# An antibody Fv against archaeal ribosomal protein eL20

The target is large ribosomal subunit protein eL20, from Archaea: MKAFLVTGSFADPRKEQPFSIEMAAEDEASVREKTLSTIGSRHKMKRWQIKIDKVEEIPADKVESHLVKYQIGA

The starting antibody Fv: VH: QVQLQQSGAELVRPGASVTLSCKASGYMFFFIEFHWVKQTPVHGLEWIGTIAEFYDVRAYNQKFKGKAILTAGKSSSTAYMELRSLTSEDSAVYYCTGKLRFEYYWGQGTLVTVSA VL: DVVMTQTPLSLPVSLGDQASISCRSSQSVLESNSNTYVHWYLQKPGQSPNLLIYKVTNLYSGVPDRFSGSGSGTDFTLKISRVEAEDLGVYFCSQSYNIDITFGGGTKLEIK

Backbone model:
Amino acid sequence: MKAFLVTGSFADPRKEQPFSIEMAAEDEASVREKTLSTIGSRHKMKRWQIKIDKVEEIPADKVESHLVKYQIGA
Amino acid sequence: QVQLQQSGAELVRPGASVTLSCKASGYMFFFIEFHWVKQTPVHGLEWIGTIAEFYDVRAYNQKFKGKAILTAGKSSSTAYMELRSLTSEDSAVYYCTGKLRFEYYWGQGTLVTVSA
Amino acid sequence: DVVMTQTPLSLPVSLGDQASISCRSSQSVLESNSNTYVHWYLQKPGQSPNLLIYKVTNLYSGVPDRFSGSGSGTDFTLKISRVEAEDLGVYFCSQSYNIDITFGGGTKLEIK
């Protein structure tokens, strides 16, 4: 498990809502899919409403979320 | 800007159950970590449990297992806590708190009074 | 279970005084990632707690710089350099080692 910072926005016809979240995953492809599938399964957001701008692996000592730290086992 | 709005005060009988709600505003509700906290004069602040749907986390303080059940609305911005088999010891103010990366939010609290 | 022991229980002050509040954990709360998830809150009468300091030393947005946090290992301190009337209330520390959260018992900051 590695820590990633996922930066993006929710596309809204009237305005974009930016987000920046930490996430545990095995690799970049997994973190992209988990982000999209988690949001998509909630019925409020369609995949076209979600834009992922950046995915960065982050070192364990730079993880802000104690939940993400717990999930990566660092 | 996220705000947490909690449901109104509850007056309930011993042995009943009650469900408290905590509604988050805005598009970011999917990412909010919800934590529930009990406050009494005797015990101060006690963490009850955490529900964070995006992280697939549902964790309970061992003291509150069997007392509290945490759920979240799949298509809504609302976290729920059911308190079961109420006794006078469950009379308290209950807070939901939320965390979204560097941002920390507290609801206004819900007073639960259990009286015979 | 990690127990957070907070002292003093009551701290009477005059406005303009420096105040210092201590919180001690029953075990080290240093995570394997070198972070320490110890936070400080103020609860004013009739209000919810509000965050002041996160991760031992970091001042939360909108909190005056007369508040500061320090500590390591098991010993943590909140300091107020010059107490103002708006600072009166009950202060709590918390920790979230691993996933569990525990709070200190509180310190009431009040006028002499």

Let's begin with the site, numbering each chain sequentially rather than by an antibody scheme. The target's strands present Phe10, Phe19, Ile21 and Met23, beside a helix carrying Thr38, Ile39 and Arg42. The heavy-chain loops CDR-H1 and CDR-H2 cover this surface. The light chain mostly meets a second stretch of the target, from Ala60 to Tyr70, which CDR-H3 also reaches.

Every structure and binding effect we discuss is computed, and none is measured. Each trial is built on the best design so far, the baseline, and compared with it.

## Around the edges of the site

Trial 1 is heavy-chain Tyr27Trp, and computed binding stays about level. The tyrosine hydrogen-bonds to target Asp12 and rests against Gln17. Tryptophan keeps Gln17 and reaches target Phe10, but loses the hydrogen bond. The extra nonpolar contact plausibly offsets the polar one, and the baseline stands.

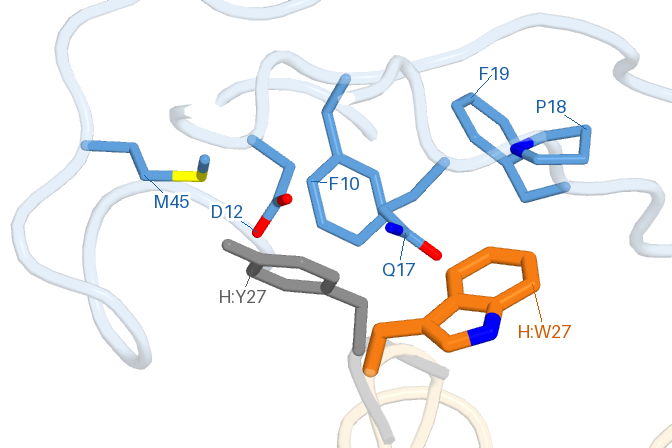
Heavy-chain Tyr27Trp, with the old side chain gray, the new one orange, and target residues including Phe10, Asp12 and Gln17 blue. The close-ups each come from a single predicted structure, whose polar contacts are dashed; a bond that most other predictions lack is treated as absent in the text.

Trial 2 pairs heavy-chain Phe54Leu with light-chain Tyr37Asp, with little change in computed binding. Leucine holds on to target Ile21 and Met23 but falls short of Thr35 and Thr38, which the phenylalanine also touches. The aspartate trades a hydrogen bond to the target's Val63 backbone for one to His66, and brings its negative charge near Glu64. The pair is tolerated, but we do not keep it.

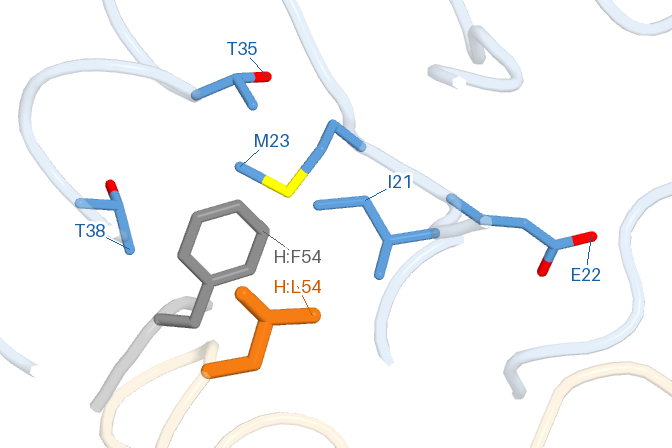
Heavy-chain Phe54Leu beside target Ile21, Met23, Thr35 and Thr38.

In trial 3, heavy-chain Tyr104Phe comes with light-chain Tyr54Leu, and computed binding goes down. The heavy-chain tyrosine only grazes target Glu64, while the light-chain tyrosine lies against it. Neither replacement keeps a steady hold on the target. Losing that cover around Glu64 may be the cost, though we cannot divide it between the mutations.

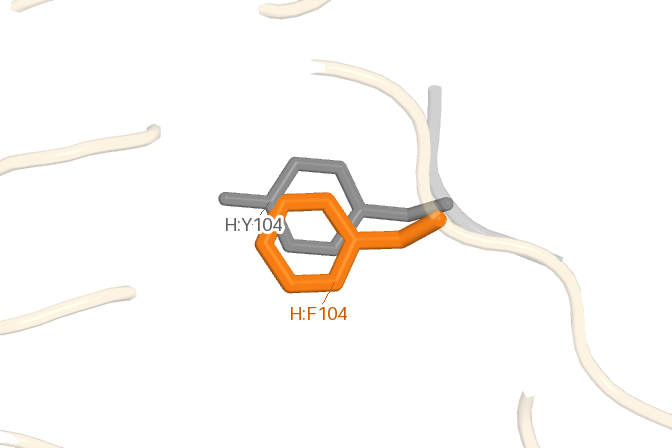
Heavy-chain Tyr104Phe, with the old binder laid onto the new pose and no target residue close enough to draw.

Trial 4 combines heavy-chain Arg101Asp and light-chain Asn98Tyr. Computed binding goes down sharply. In the baseline, the arginine touches target Leu5 and hydrogen-bonds to Ser20, and the asparagine sits against target Tyr70. The mutant cannot be placed reliably, so we have no new contacts to read. An acid near target Glu22 could be repelled, or the larger ring could crowd Tyr70.

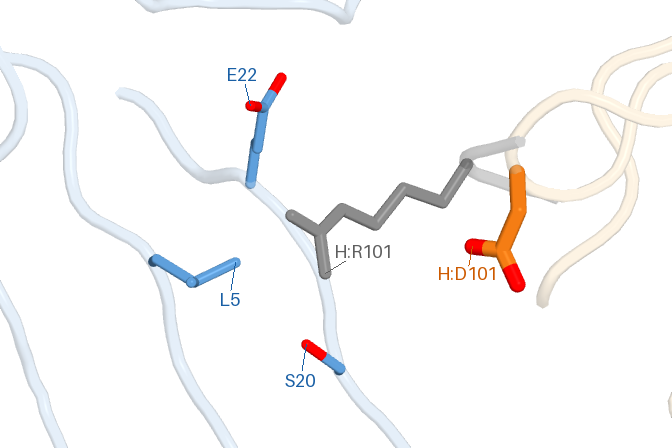
Heavy-chain Arg101Asp with target Leu5, Ser20 and Glu22.

## The strand face and the neighboring helix

Trial 5 is heavy-chain Phe31Ala alone, and computed binding barely moves. The ring contacts target Phe19, Ile21 and Ile39, whereas alanine reaches only Ile21. The pose shifts, however, and heavy-chain Tyr27 picks up target Phe19 and a hydrogen bond to the Ser20 backbone. That rearrangement may compensate for the missing ring. The baseline remains the starting design.

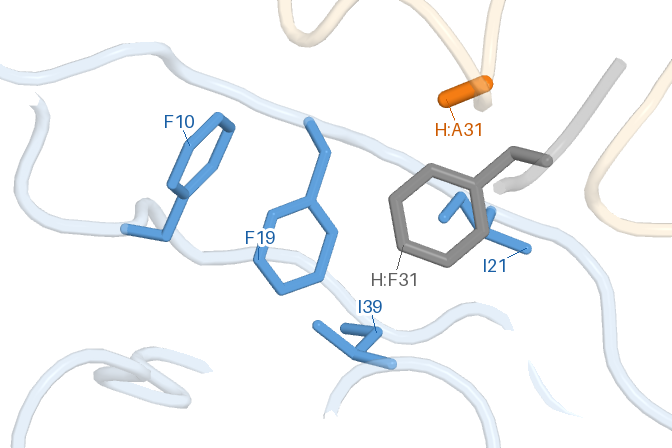
Heavy-chain Phe31Ala among target Phe10, Phe19, Ile21 and Ile39.

With heavy-chain Tyr27His and Phe54Tyr in trial 6, computed binding is essentially unchanged. Histidine lies against target Phe10, Asp12 and Gln17, without the former hydrogen bond to Asp12. The new tyrosine preserves the phenylalanine's packing and adds a hydrogen bond to target Thr35. A hydroxyl must give up water to make such a bond, which may explain the lack of net gain.

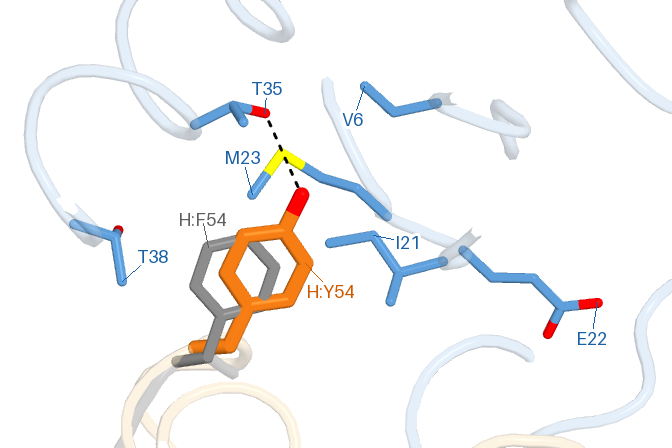
Heavy-chain Phe54Tyr near target Ile21, Met23, Thr35 and Thr38.

Trial 7 brings heavy-chain Glu53Thr and light-chain Glu31Asp, and computed binding goes down a long way. The original glutamates form salt bridges with target Arg42 and Lys69, respectively. Threonine removes one charge, and aspartate holds the other on a shorter arm. Disturbing both bridges together could be responsible, but without a dependable model of the complex that remains a guess.

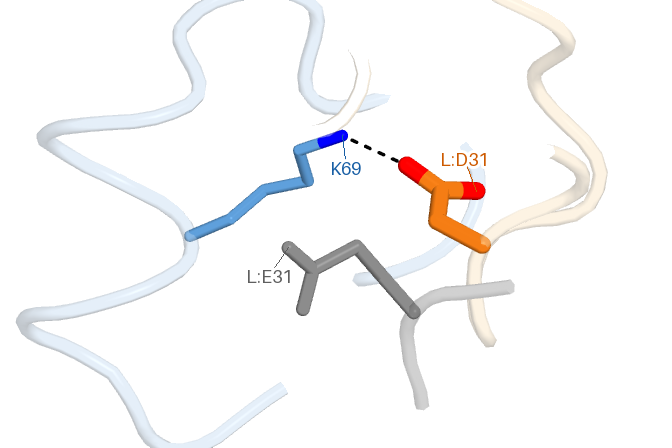
Light-chain Glu31Asp beside target Lys69.

For trial 8, we have heavy-chain Tyr55His and light-chain Tyr97Leu. Computed binding goes up substantially, and this becomes the baseline. Histidine keeps the backbone hydrogen bond to target Gln71, but drops the tyrosine's contacts with Val68 and the Glu22 backbone. Light-chain position 97 has no steady target contact before or after. Elsewhere, heavy-chain Val57 gains target Leu67, while light-chain Ser32 loses its hydrogen bonds. Smaller side chains may let the loops settle differently, but the contacts do not really explain the gain.

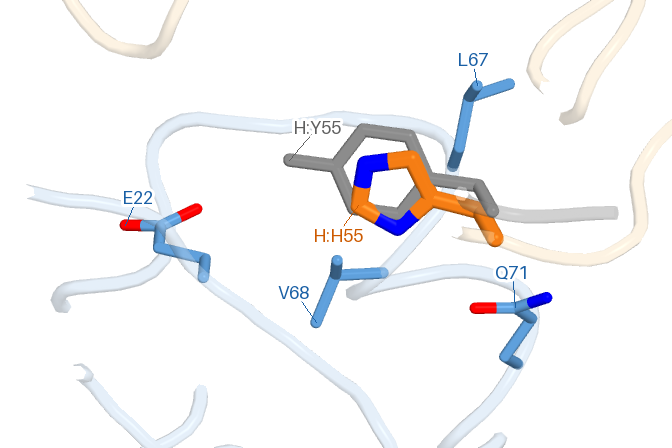
Heavy-chain Tyr55His with target Glu22, Leu67, Val68 and Gln71.

Trial 9 changes only heavy-chain Phe30Leu. Computed binding goes up, and we carry the mutation forward. Phenylalanine lies along target Ile39, Arg42 and His43, and leucine retains these while adding Thr38. Heavy-chain His55 also gains contact with target Ile21. A compact, branched side chain seems to fit this helix surface better than a flat ring.

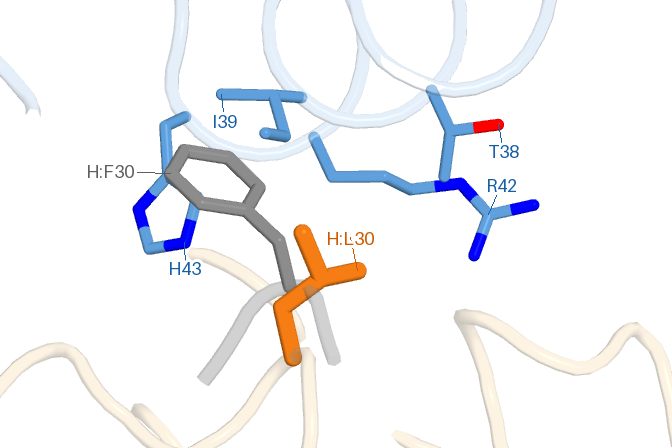
Heavy-chain Phe30Leu against target Thr38, Ile39, Arg42 and His43.

In trial 10, heavy-chain Tyr27Arg and Glu53Phe leave computed binding about where it is. Arginine gives up the tyrosine's contacts with target Phe10 and the Pro18 backbone, but forms a salt bridge with Asp12. Phenylalanine rests against target Arg42 in place of the glutamate's salt bridge. These exchanges may balance, so the baseline holds. Looking back at trial 7, the bridge to Arg42 appears replaceable, at least in this combination.

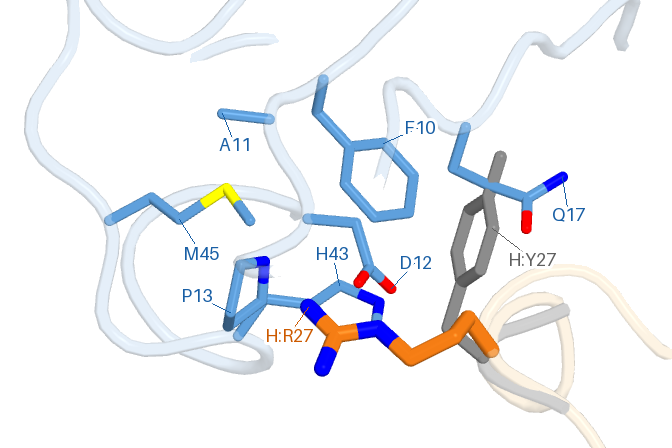
Heavy-chain Tyr27Arg near target Phe10, Asp12, Gln17 and His43.

Trial 11 puts heavy-chain Phe31Trp together with light-chain Ile99Tyr, and computed binding goes down steeply. Tryptophan touches the same target residues as phenylalanine: Phe10, Phe19, Ile21 and Ile39. The new tyrosine, though, leaves the isoleucine's partners, target Leu67 and Tyr70, for His66. The pose shifts, and heavy-chain Leu30 loses target Ile39. Extra bulk at either position could be pushing the Fv out of its fit.

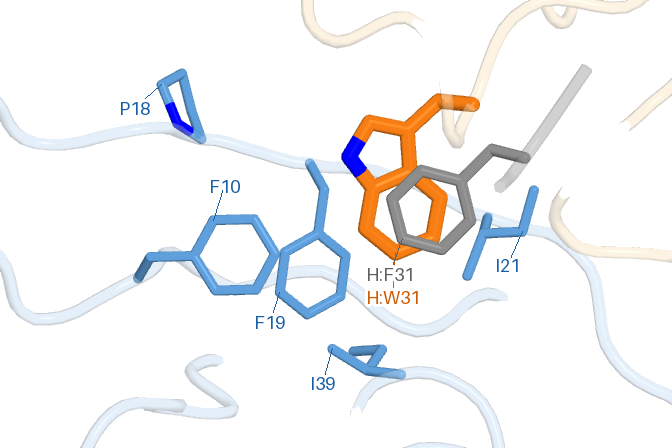
Heavy-chain Phe31Trp among target Phe10, Phe19, Ile21 and Ile39.

Under heavy-chain Phe54Gly and light-chain Tyr37Asp, in trial 12, computed binding goes down markedly. Glycine abandons target Ile21, Met23 and Thr35 and scarcely brushes Thr38. The aspartate keeps only target His66 of the tyrosine's partners, and the pose moves. Recall that this aspartate is tolerated alongside heavy-chain Phe54Leu in trial 2. That points toward the missing hydrophobic side chain, although the baseline has since changed.

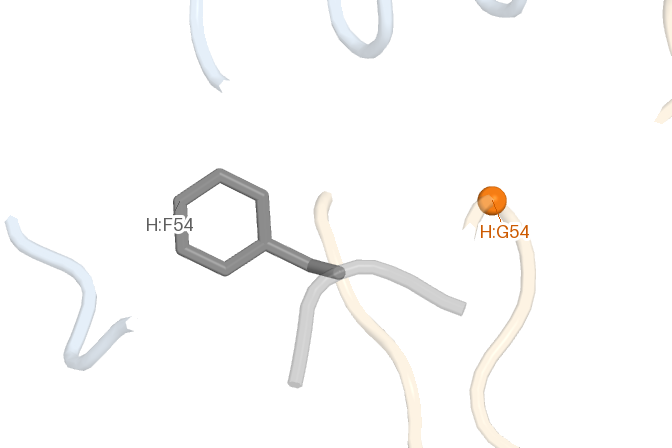
Heavy-chain Phe54Gly, with the old binder laid onto the new pose and no target residue near enough to show.

## CDR-H3, CDR-H1 and the light-chain loops

Trial 13 introduces heavy-chain Lys99Arg and Phe102Lys. Computed binding goes up, giving us a new baseline. Arginine lies against target Ser65, replacing the lysine's hydrogen bond to the Glu64 backbone. The new lysine packs against target Glu64, as the phenylalanine does. Nearby, heavy-chain Arg101 exchanges its hydrogen bond to target Ser20 for a salt bridge with Glu22. A more positive loop plausibly suits these acidic neighbors, but the credit belongs to the pair.

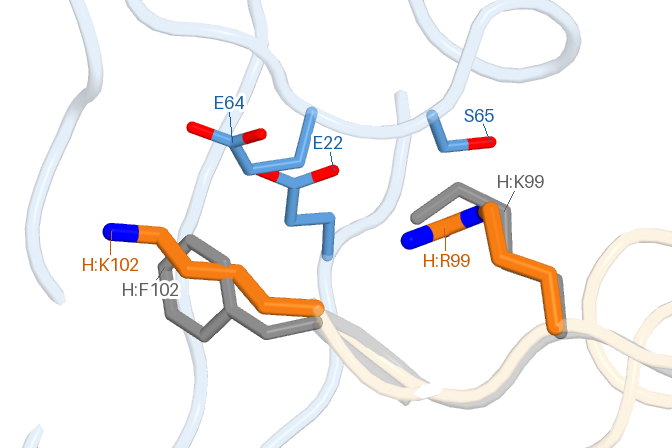
Heavy-chain Lys99Arg and Phe102Lys with target Glu22, Glu64 and Ser65.

Next, trial 14 makes heavy-chain Phe31Arg and light-chain Asn98Leu, and computed binding goes down by a wide margin. No trustworthy pose emerges. The arginine would put a charge among target Phe10, Phe19, Ile21 and Ile39, which is probably harder to accommodate than alanine's empty space. The leucine might also disturb the asparagine's fit against target Tyr70.

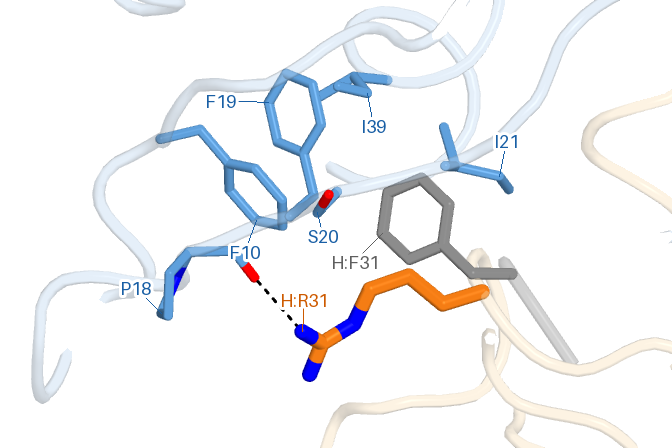
Heavy-chain Phe31Arg near target Phe10, Phe19, Ile21 and Ile39.

Trial 15 is light-chain Asn98Gly, and computed binding holds roughly steady. The asparagine's packing against target Tyr70 fades to a glancing contact with Tyr70 and His66. This side chain therefore seems to contribute little, though larger replacements could still get in the way. We keep the baseline.

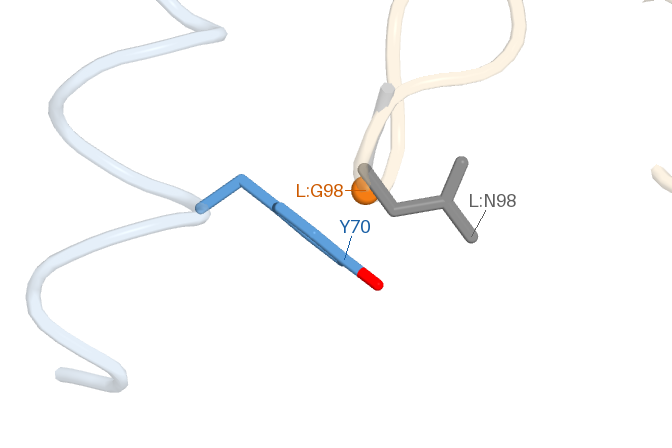
Light-chain Asn98Gly beside target Tyr70.

In trial 16, with light-chain Tyr37Ser alone, computed binding goes down. The tyrosine spans target Ser65, His66 and Lys69 and hydrogen-bonds to the Val63 backbone. Serine manages only a hydrogen bond to Lys69. Heavy-chain Arg99 gains a salt bridge with target Glu64, while heavy-chain Arg101 loses its bridge to Glu22. Losing contact with His66 may matter, since the aspartate tolerated in trial 2 retains it.

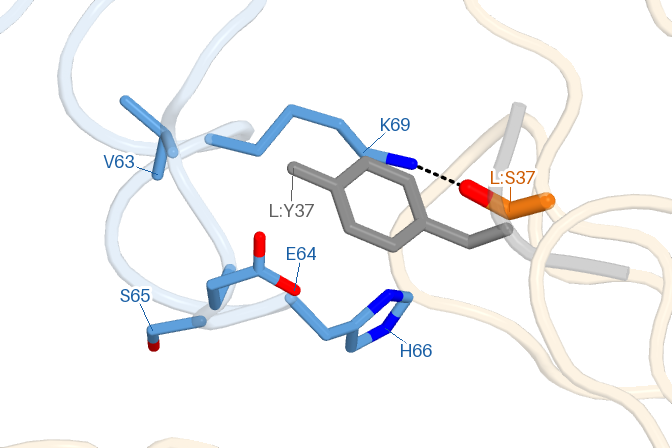
Light-chain Tyr37Ser with target Val63, Ser65, His66 and Lys69.

## What this target wants from a binder

The best design overall comes from trial 13: VH: QVQLQQSGAELVRPGASVTLSCKASGYMFLFIEFHWVKQTPVHGLEWIGTIAEFHDVRAYNQKFKGKAILTAGKSSSTAYMELRSLTSEDSAVYYCTGRLRKEYYWGQGTLVTVSA VL: DVVMTQTPLSLPVSLGDQASISCRSSQSVLESNSNTYVHWYLQKPGQSPNLLIYKVTNLYSGVPDRFSGSGSGTDFTLKISRVEAEDLGVYFCSQSLNIDITFGGGTKLEIK

It carries heavy-chain Phe30Leu, Tyr55His, Lys99Arg and Phe102Lys, plus light-chain Tyr97Leu. Its computed binding is far above the starting design's, and its interface is predicted with confidence.

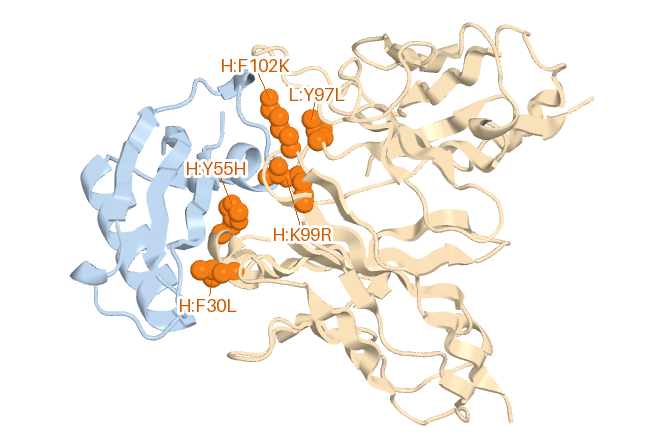
The whole final complex, with the target pale blue, the binder pale orange, and side chains that differ from the start as orange spheres.

The predictions favor nonpolar cover for the target's strands and adjacent helix. That means leucine at heavy-chain 30 and a substantial hydrophobic side chain at heavy-chain 54, over target Ile21 and Met23. Phenylalanine fits heavy-chain 31, although alanine is tolerated with a shifted pose. Heavy-chain 27 accepts varied side chains.

Toward target Glu22 and Glu64, the predictions favor a basic CDR-H3, with heavy-chain Arg99, Arg101 and Lys102. They support keeping light-chain Tyr37 against target His66 and light-chain Ile99 against target Leu67 and Tyr70. Heavy-chain His55 and light-chain Leu97 are favored as a pair.

The clearest thing to avoid is serine at light-chain 37, which lowers computed binding on its own. The other cautions come from paired mutations and are less certain. In the heavy chain, they are tryptophan or arginine at 31, glycine at 54 and an acid at 101. In the light chain, they are added bulk at 98 or 99. The predictions also discourage disturbing the salt bridges to target Arg42 and Lys69 together, or replacing both tyrosines that flank target Glu64.